The target is a bleomycin resistance protein from Rhodobacterales. Its site in this work was a stretch of beta strands and neighboring loops, rich in aromatic side chains.

Target sequence: MRLGRATPILRMFDEGKAREFYVDWLQFKVQFEHRFGANMPLYLGLVRDDLELHLSEHHGDTTPGTRVRLAVDGIHAFYDDIASRRYAFLRPGAPQKQEWGEWDLTLTDPFGNKLTFYENMQ

Starting 70-residue minibinder: DLANITPEEFEAVAMAFLRLFLALMQSADAENGLGEDGRIILSRANRRALREIERGQEEFLEEVDRAKRQ

Predicted structure:
Amino acid sequence: MRLGRATPILRMFDEGKAREFYVDWLQFKVQFEHRFGANMPLYLGLVRDDLELHLSEHHGDTTPGTRVRLAVDGIHAFYDDIASRRYAFLRPGAPQKQEWGEWDLTLTDPFGNKLTFYENMQ
Amino acid sequence: DLANITPEEFEAVAMAFLRLFLALMQSADAENGLGEDGRIILSRANRRALREIERGQEEFLEEVDRAKRQ
């Protein structure tokens, strides 16, 4: 038996803002979406490379404003990639070198969730 | 009883249907494919199951509406 990767469920409050940040800017692809009925909470499955994230408008599914740490192989290339595209509400700063031996870059999504992309210095 | 369904009870039903949907997306039958845009493409059997889920969702919503009008 072996535990695997986590799939974070992050709180979403607006489909348009979510798609602009995660799909248009960060280039996640939408694997699936679900609504129980018209005008009811949306649930999105997102993927980029090996990273899977879910976004939920259901209040009972997750807590708003959480932080997730996301391992990256090639964080400076990742920064170059996202900096090459425009996002209306945020320009990312370059990865920051931390005293404990990592490079990291934190993006805050439109709902207050913090995505901390990190790579250990080796 | 549906005429007096609480928001919490309604949400529990909605979440149960979401979990059935997620199970289809993760089906071990492995007949699901991926489209070029990254979308999951359901097998014929899983598409049939999805229609049953959607039918159940619609029926529940209609039953709640009907009960609240009485």

All structures here were computed, so every effect on binding is a prediction rather than a measurement.

The binder's first helix laid Leu18, Phe21, Leu22 and Met25 across a patch formed by the target's Phe32, His34 and Tyr43. Both binder helices gathered around the target's Phe36, while the connecting loop lay against its Gln31.

The first round changed glutamate 11 to aspartate, isoleucine 40 to valine and phenylalanine 60 to asparagine, and the variant was predicted to bind far more weakly. It could not be placed reliably on the target. Each edit shortened a contacting side chain, possibly loosening the hold on target His58, Gln31 or Phe36.

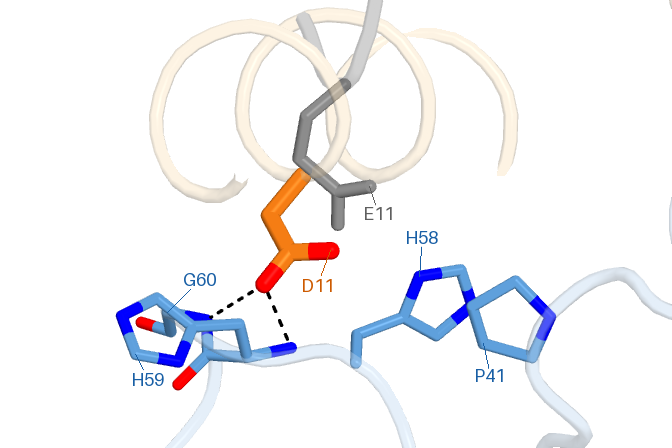
Glutamate 11 to aspartate near target Pro41, His58, His59 and Gly60, with the old side chain gray, the new one orange and target residues blue. Each close-up shows one of several predicted models, with close polar atoms joined by dashes; the text follows the consensus of the predictions, so the two can differ.

Round two changed aspartate 29 to arginine and isoleucine 40 to proline. The modelled interaction got stronger, and this became the working design. Asp29 had lacked a steady partner, whereas the longer, positive arginine formed a salt bridge with target Glu52 and a hydrogen bond to target Gln31. Proline, which has no backbone NH, lost isoleucine's backbone hydrogen bond with Gln31 but still rested against it, now joined by binder Leu34. A like-charge encounter between binder Arg39 and target Arg19 also disappeared. Either edit could have supplied the gain.

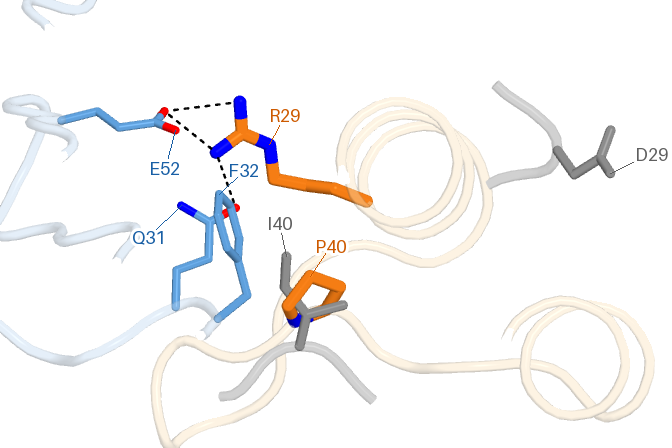
Isoleucine 40 to proline and aspartate 29 to arginine, with target Gln31, Phe32 and Glu52.

Alanine 14 to glutamate, in round three, was computed to be favorable and was kept. Alanine had touched only the target's Phe36, while glutamate extended from the first helix to its His58 as well. No salt bridge appeared, so the benefit may have come from a longer side chain fitting a partly polar space.

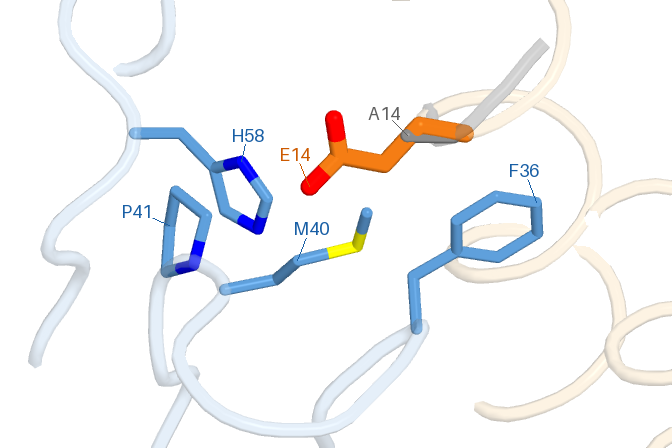
Alanine 14 to glutamate among target Phe36, Met40, Pro41 and His58.

Round four changed isoleucine 53 to leucine and glutamate 58 to arginine, leaving predicted binding about the same. Neither second-helix position had held a steady target contact, and afterwards leucine merely grazed the target's His34. The edits were not kept.

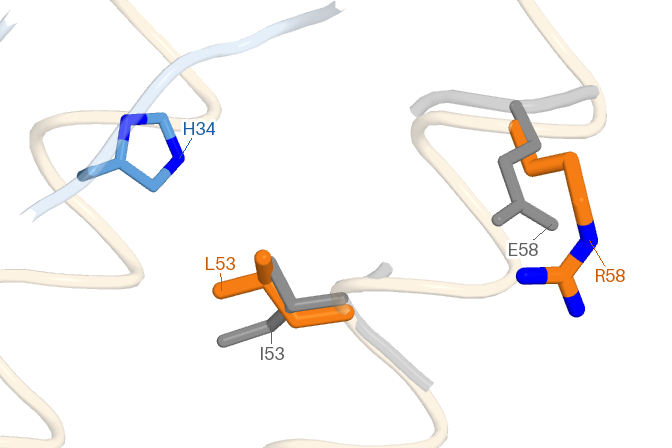
Isoleucine 53 to leucine and glutamate 58 to arginine, with target His34.

Round five combined methionine 15 to asparagine, glutamine 57 to phenylalanine and phenylalanine 60 to tyrosine. The result was expected to be a much weaker binder. Phe57 lay against target Phe36 and Met40 but could not replace glutamine's hydrogen bond to target His34. Asn15 no longer reached target His58, and binder Tyr60, Phe10 and Glu14 all came away from Phe36, suggesting a broadly disturbed fit.

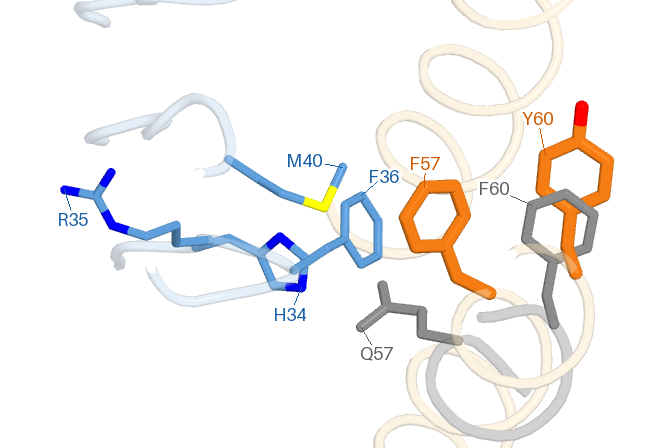
Glutamine 57 to phenylalanine and phenylalanine 60 to tyrosine, beside target His34, Arg35, Phe36 and Met40.

With methionine 15 to arginine and phenylalanine 21 to histidine, in round six, the modelled interaction got weaker. Arginine exchanged contact with target His58 for a salt bridge to target Asp61. Phe21 had spanned the target's Phe32, Glu33 and His34, but the smaller, more polar histidine retained only His34. Binder Leu22 also lost target Tyr43, though Leu34 gained target Val47. The lost packing may have outweighed the additions.

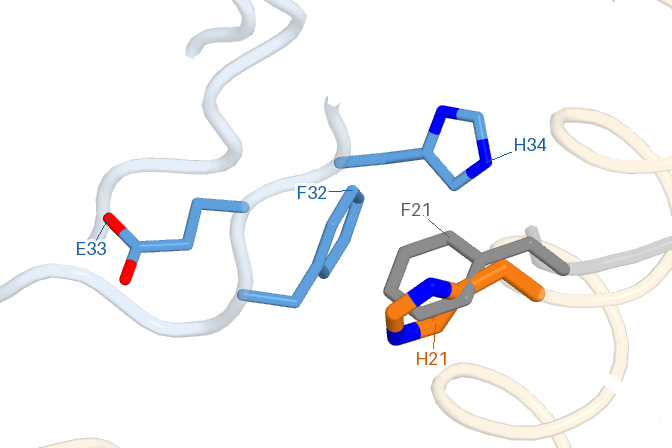
Phenylalanine 21 to histidine against target Phe32, Glu33 and His34.

Round seven changed leucine 18 to serine, aspartate 37 to lysine and proline 40 to serine, a set computed to be highly unfavorable. No dependable bound arrangement emerged. Serine is probably too small and polar to replace leucine against target His34 and Tyr43, although the two loop edits may have contributed.

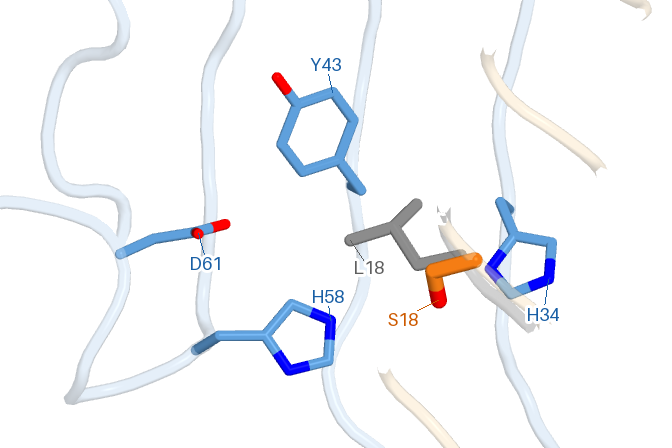
Leucine 18 to serine, overlaid on the earlier design's pose, with target His34, Tyr43, His58 and Asp61.

After valine 13 to isoleucine and leucine 22 to phenylalanine, in round eight, the binder was predicted to bind much more weakly. Position 13 still brushed target Phe36, and position 22 still met target Phe32 and Tyr43. These contacts did not explain the drop, though crowding by the larger side chains was one possibility.

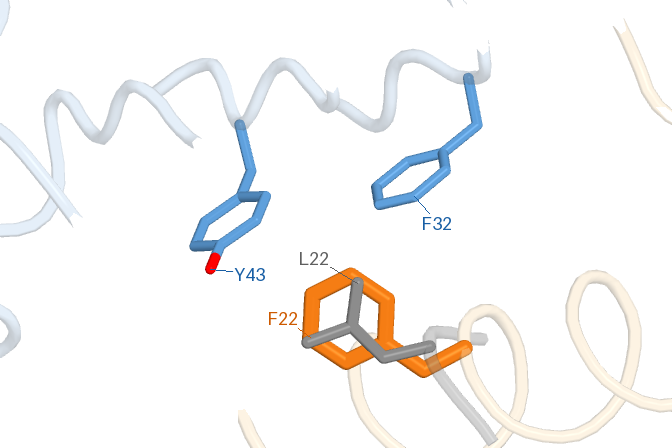
Leucine 22 to phenylalanine beside target Phe32 and Tyr43.

Round nine changed glutamate 14 to alanine, leucine 34 to lysine and phenylalanine 60 to histidine, and the modelled interaction got far weaker. Alanine gave up target His58, undoing the earlier gain. Lysine only skimmed target Gln31, where leucine had sat snugly, and histidine offered target Phe36 a more polar ring. Hydrogen bonds regained by binder Glu11 and Gln57 apparently did not compensate.

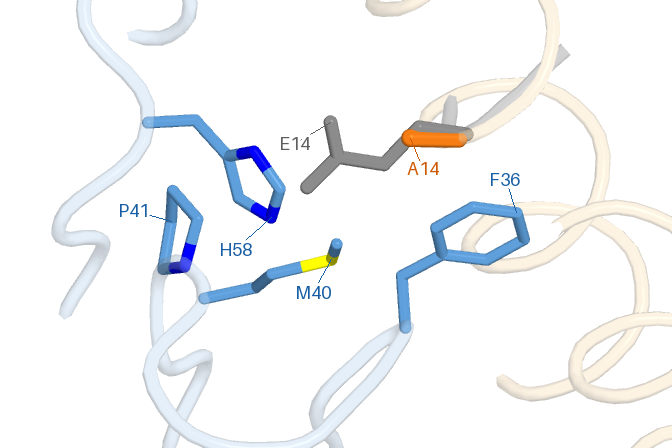
Glutamate 14 to alanine, with target Phe36, Met40, Pro41 and His58.

In round ten, leucine 22 to lysine, arginine 39 to tyrosine and phenylalanine 60 to glutamate gave what was expected to be a far weaker binder. Its placement was too uncertain to read contacts from. Arg39 had only lightly touched the target, so the likelier trouble was putting charges where hydrophobic side chains had met target Phe32, Tyr43 and Phe36.

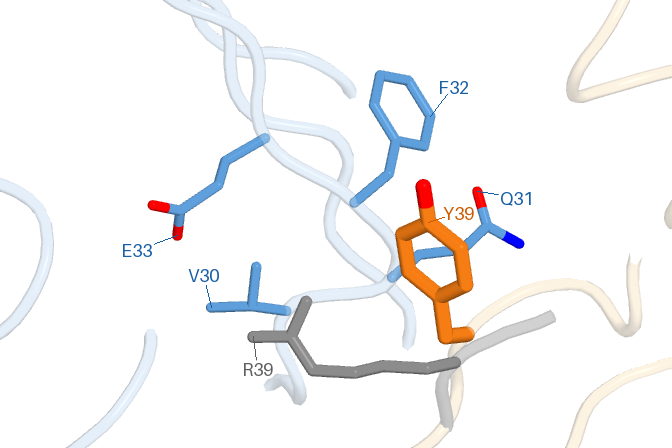
Arginine 39 to tyrosine near target Val30, Gln31, Phe32 and Glu33.

Serine 27 to glutamate, in round eleven, was computed to be roughly neutral and was not adopted. Although on the first helix, neither side chain engaged the target steadily, which probably explained why the added charge mattered little.

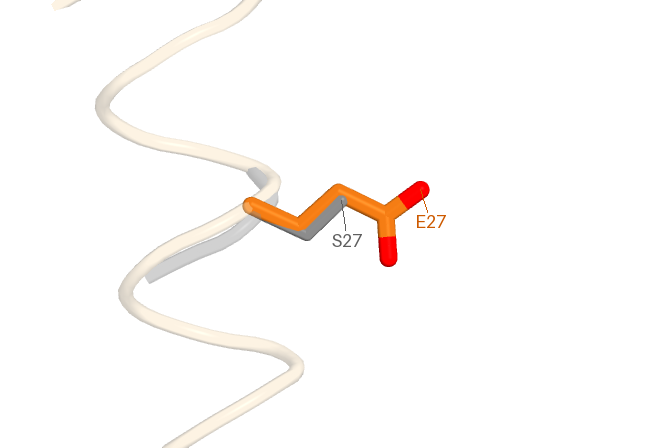
Serine 27 to glutamate, with no target residue near enough to draw.

Round twelve changed leucine 18 to phenylalanine, and the modelled interaction weakened. The ring met target His34 and Tyr43 as leucine had, but binder Leu22, one helical turn away, lost its contact with Tyr43. The bulkier residue seemed to fit at its neighbor's expense.

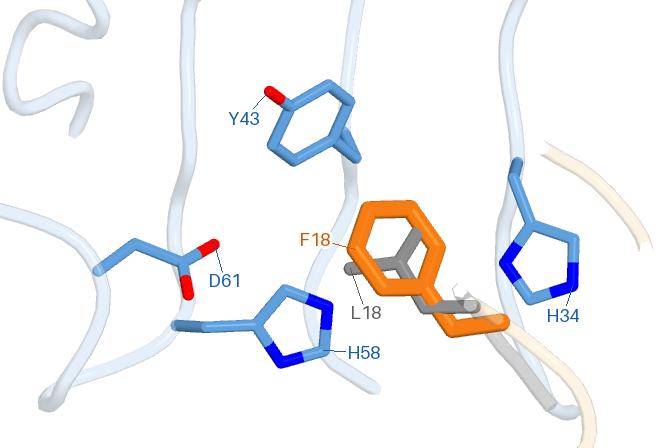
Leucine 18 to phenylalanine among target His34, Tyr43, His58 and Asp61.

Round thirteen paired methionine 25 to isoleucine with glutamine 57 to tyrosine and was computed to be strongly unfavorable. Isoleucine preserved the contact with target Phe32. Tyrosine lay against target Phe36 and Met40 without glutamine's hydrogen bond to target His34, while binder Phe10 lost Phe36 and Met40 and binder Leu18 lost His34. The resemblance to round five pointed to the ring at position 57, though neither round isolated it.

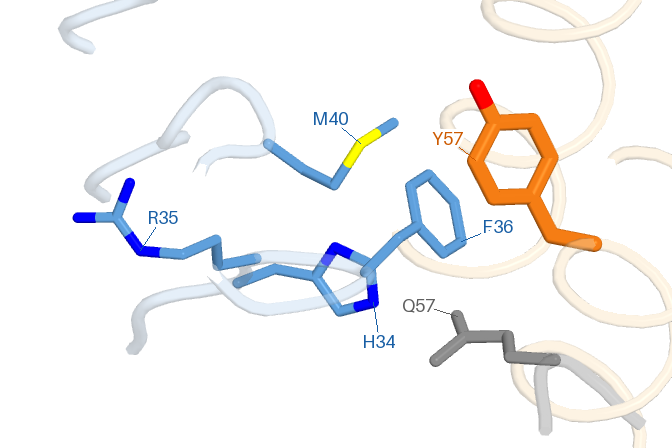
Glutamine 57 to tyrosine beside target His34, Arg35, Phe36 and Met40.

Round fourteen changed aspartate 1 to asparagine, methionine 15 to arginine and leucine 20 to methionine. This variant was predicted to bind more tightly and became the working design. Arg15 again traded target His58 for a salt bridge with the negatively charged target Asp61. Binder Leu34 gained target Val47, while Arg29 lost its hydrogen bond to target Gln31. With positions 1 and 20 making no lasting contact, arginine was the likeliest contributor, which suggested that His21 had been the liability in round six.

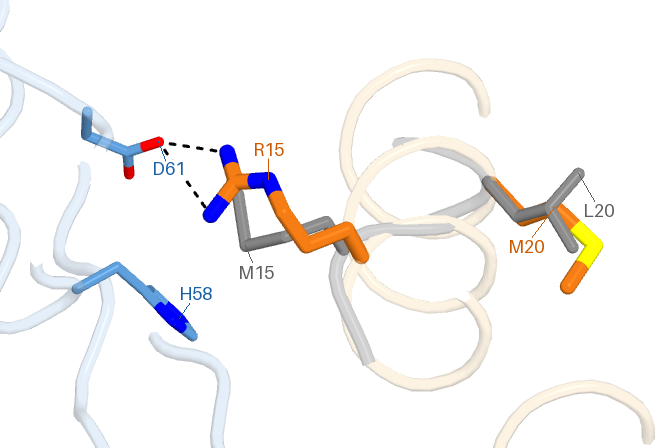
Methionine 15 to arginine and leucine 20 to methionine, with target His58 and Asp61.

Phenylalanine 17 to leucine, leucine 18 to tyrosine and glutamine 57 to phenylalanine made the modelled interaction much weaker in round fifteen. There was no trustworthy complex to inspect. The edits removed a ring beside target Phe36 and put rings at two positions facing target His34, where aromatic replacements had already accompanied losses.

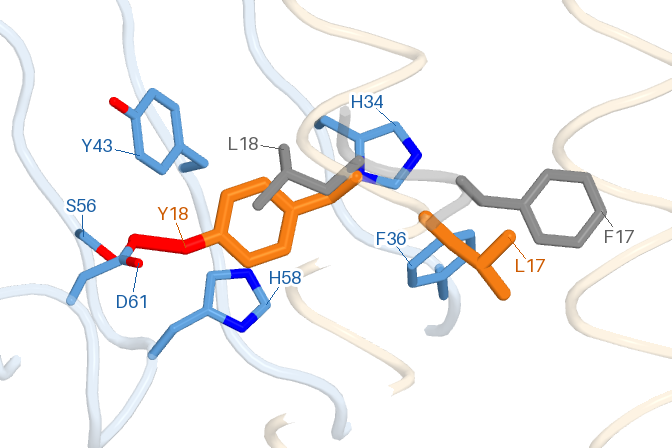
Leucine 18 to tyrosine and phenylalanine 17 to leucine, with target His34, Phe36, Tyr43, Ser56, His58 and Asp61.

Round sixteen changed only phenylalanine 21 to leucine, and the variant was expected to be a weaker binder. Like histidine before it, leucine held target His34 but lost target Phe32 and Glu33. Hydrophobicity alone therefore seemed insufficient, and covering this strand probably took the breadth of the phenyl ring.

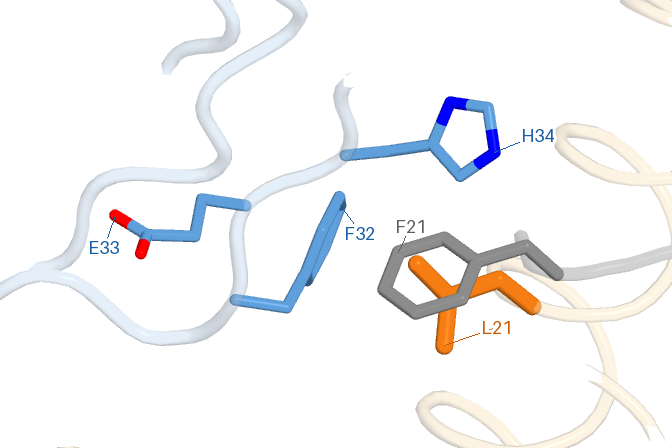
Phenylalanine 21 to leucine against target Phe32, Glu33 and His34.

In round seventeen, phenylalanine 17 to valine and leucine 18 to methionine were together computed to be unfavorable. Both positions kept their partners, and methionine also reached target His58. Binder Arg15 even added a hydrogen bond to that histidine, and Gln57 one to the backbone of target Arg35. The contacts left the decline unexplained, although valine may have covered target Phe36 less fully than a ring.

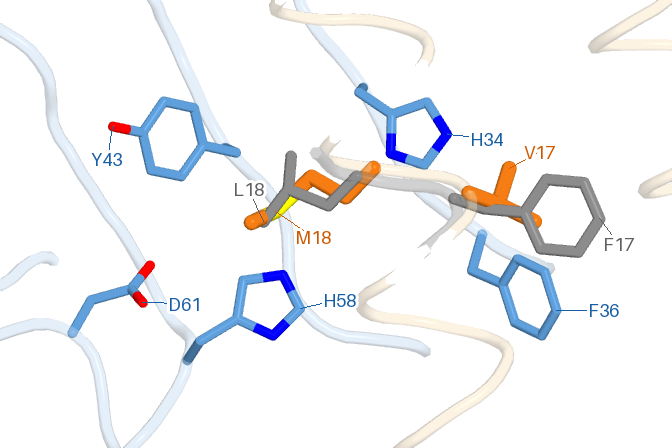
Leucine 18 to methionine and phenylalanine 17 to valine, with target His34, Phe36, Tyr43, His58 and Asp61.

Round eighteen changed glutamate 14 to leucine, and the binder was predicted to bind far more weakly. Like alanine, leucine touched target Phe36 but missed target His58. Binder Phe10 also lost Phe36 and Leu34 lost target Val47, though Arg29 recovered its hydrogen bond to target Gln31. A branched, nonpolar side chain appeared to suit this space less well than glutamate's flexible stem and polar tip.

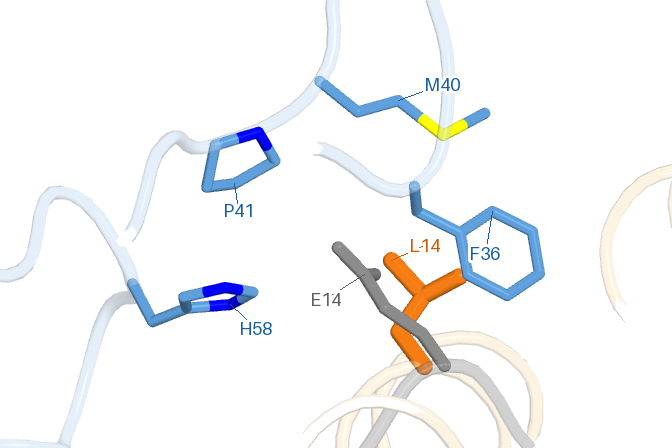
Glutamate 14 to leucine among target Phe36, Met40, Pro41 and His58.

The best design overall was the working design from round fourteen, predicted to bind far more tightly than the start. It carried aspartate 1 to asparagine, alanine 14 to glutamate, methionine 15 to arginine, leucine 20 to methionine, aspartate 29 to arginine and isoleucine 40 to proline.

Final sequence: NLANITPEEFEAVERAFLRMFLALMQSARAENGLGEDGRPILSRANRRALREIERGQEEFLEEVDRAKRQ

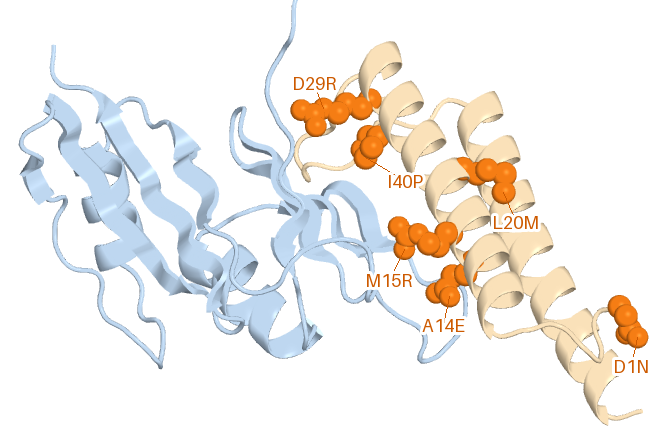
The final complex, with the target pale blue, the binder pale orange and side chains that differ from the start as orange spheres.

For this target, the predictions favored a closely fitted hydrophobic center. Binder Leu18, Phe21, Leu22 and Met25 covered the target's Phe32, His34 and Tyr43, with leucine preferred at 18 and a full phenyl ring at 21. Binder Phe10, Phe17, Phe60 and Leu61 surrounded target Phe36, and Leu34 and Pro40 held the loop against target Gln31.

Around that center, they favored long polar side chains with specific partners: glutamate at 14 reaching target His58, glutamine at 57 hydrogen bonding to target His34, and arginines at 15 and 29 pairing with target Asp61 and Glu52. They argued against alanine or leucine at 14, a ring at 18 and a smaller residue at 21. Less certainly, because the edits came in groups, they also disfavored rings at 57, smaller residues at 17, extra bulk or charge at 22 and polar replacements at 60.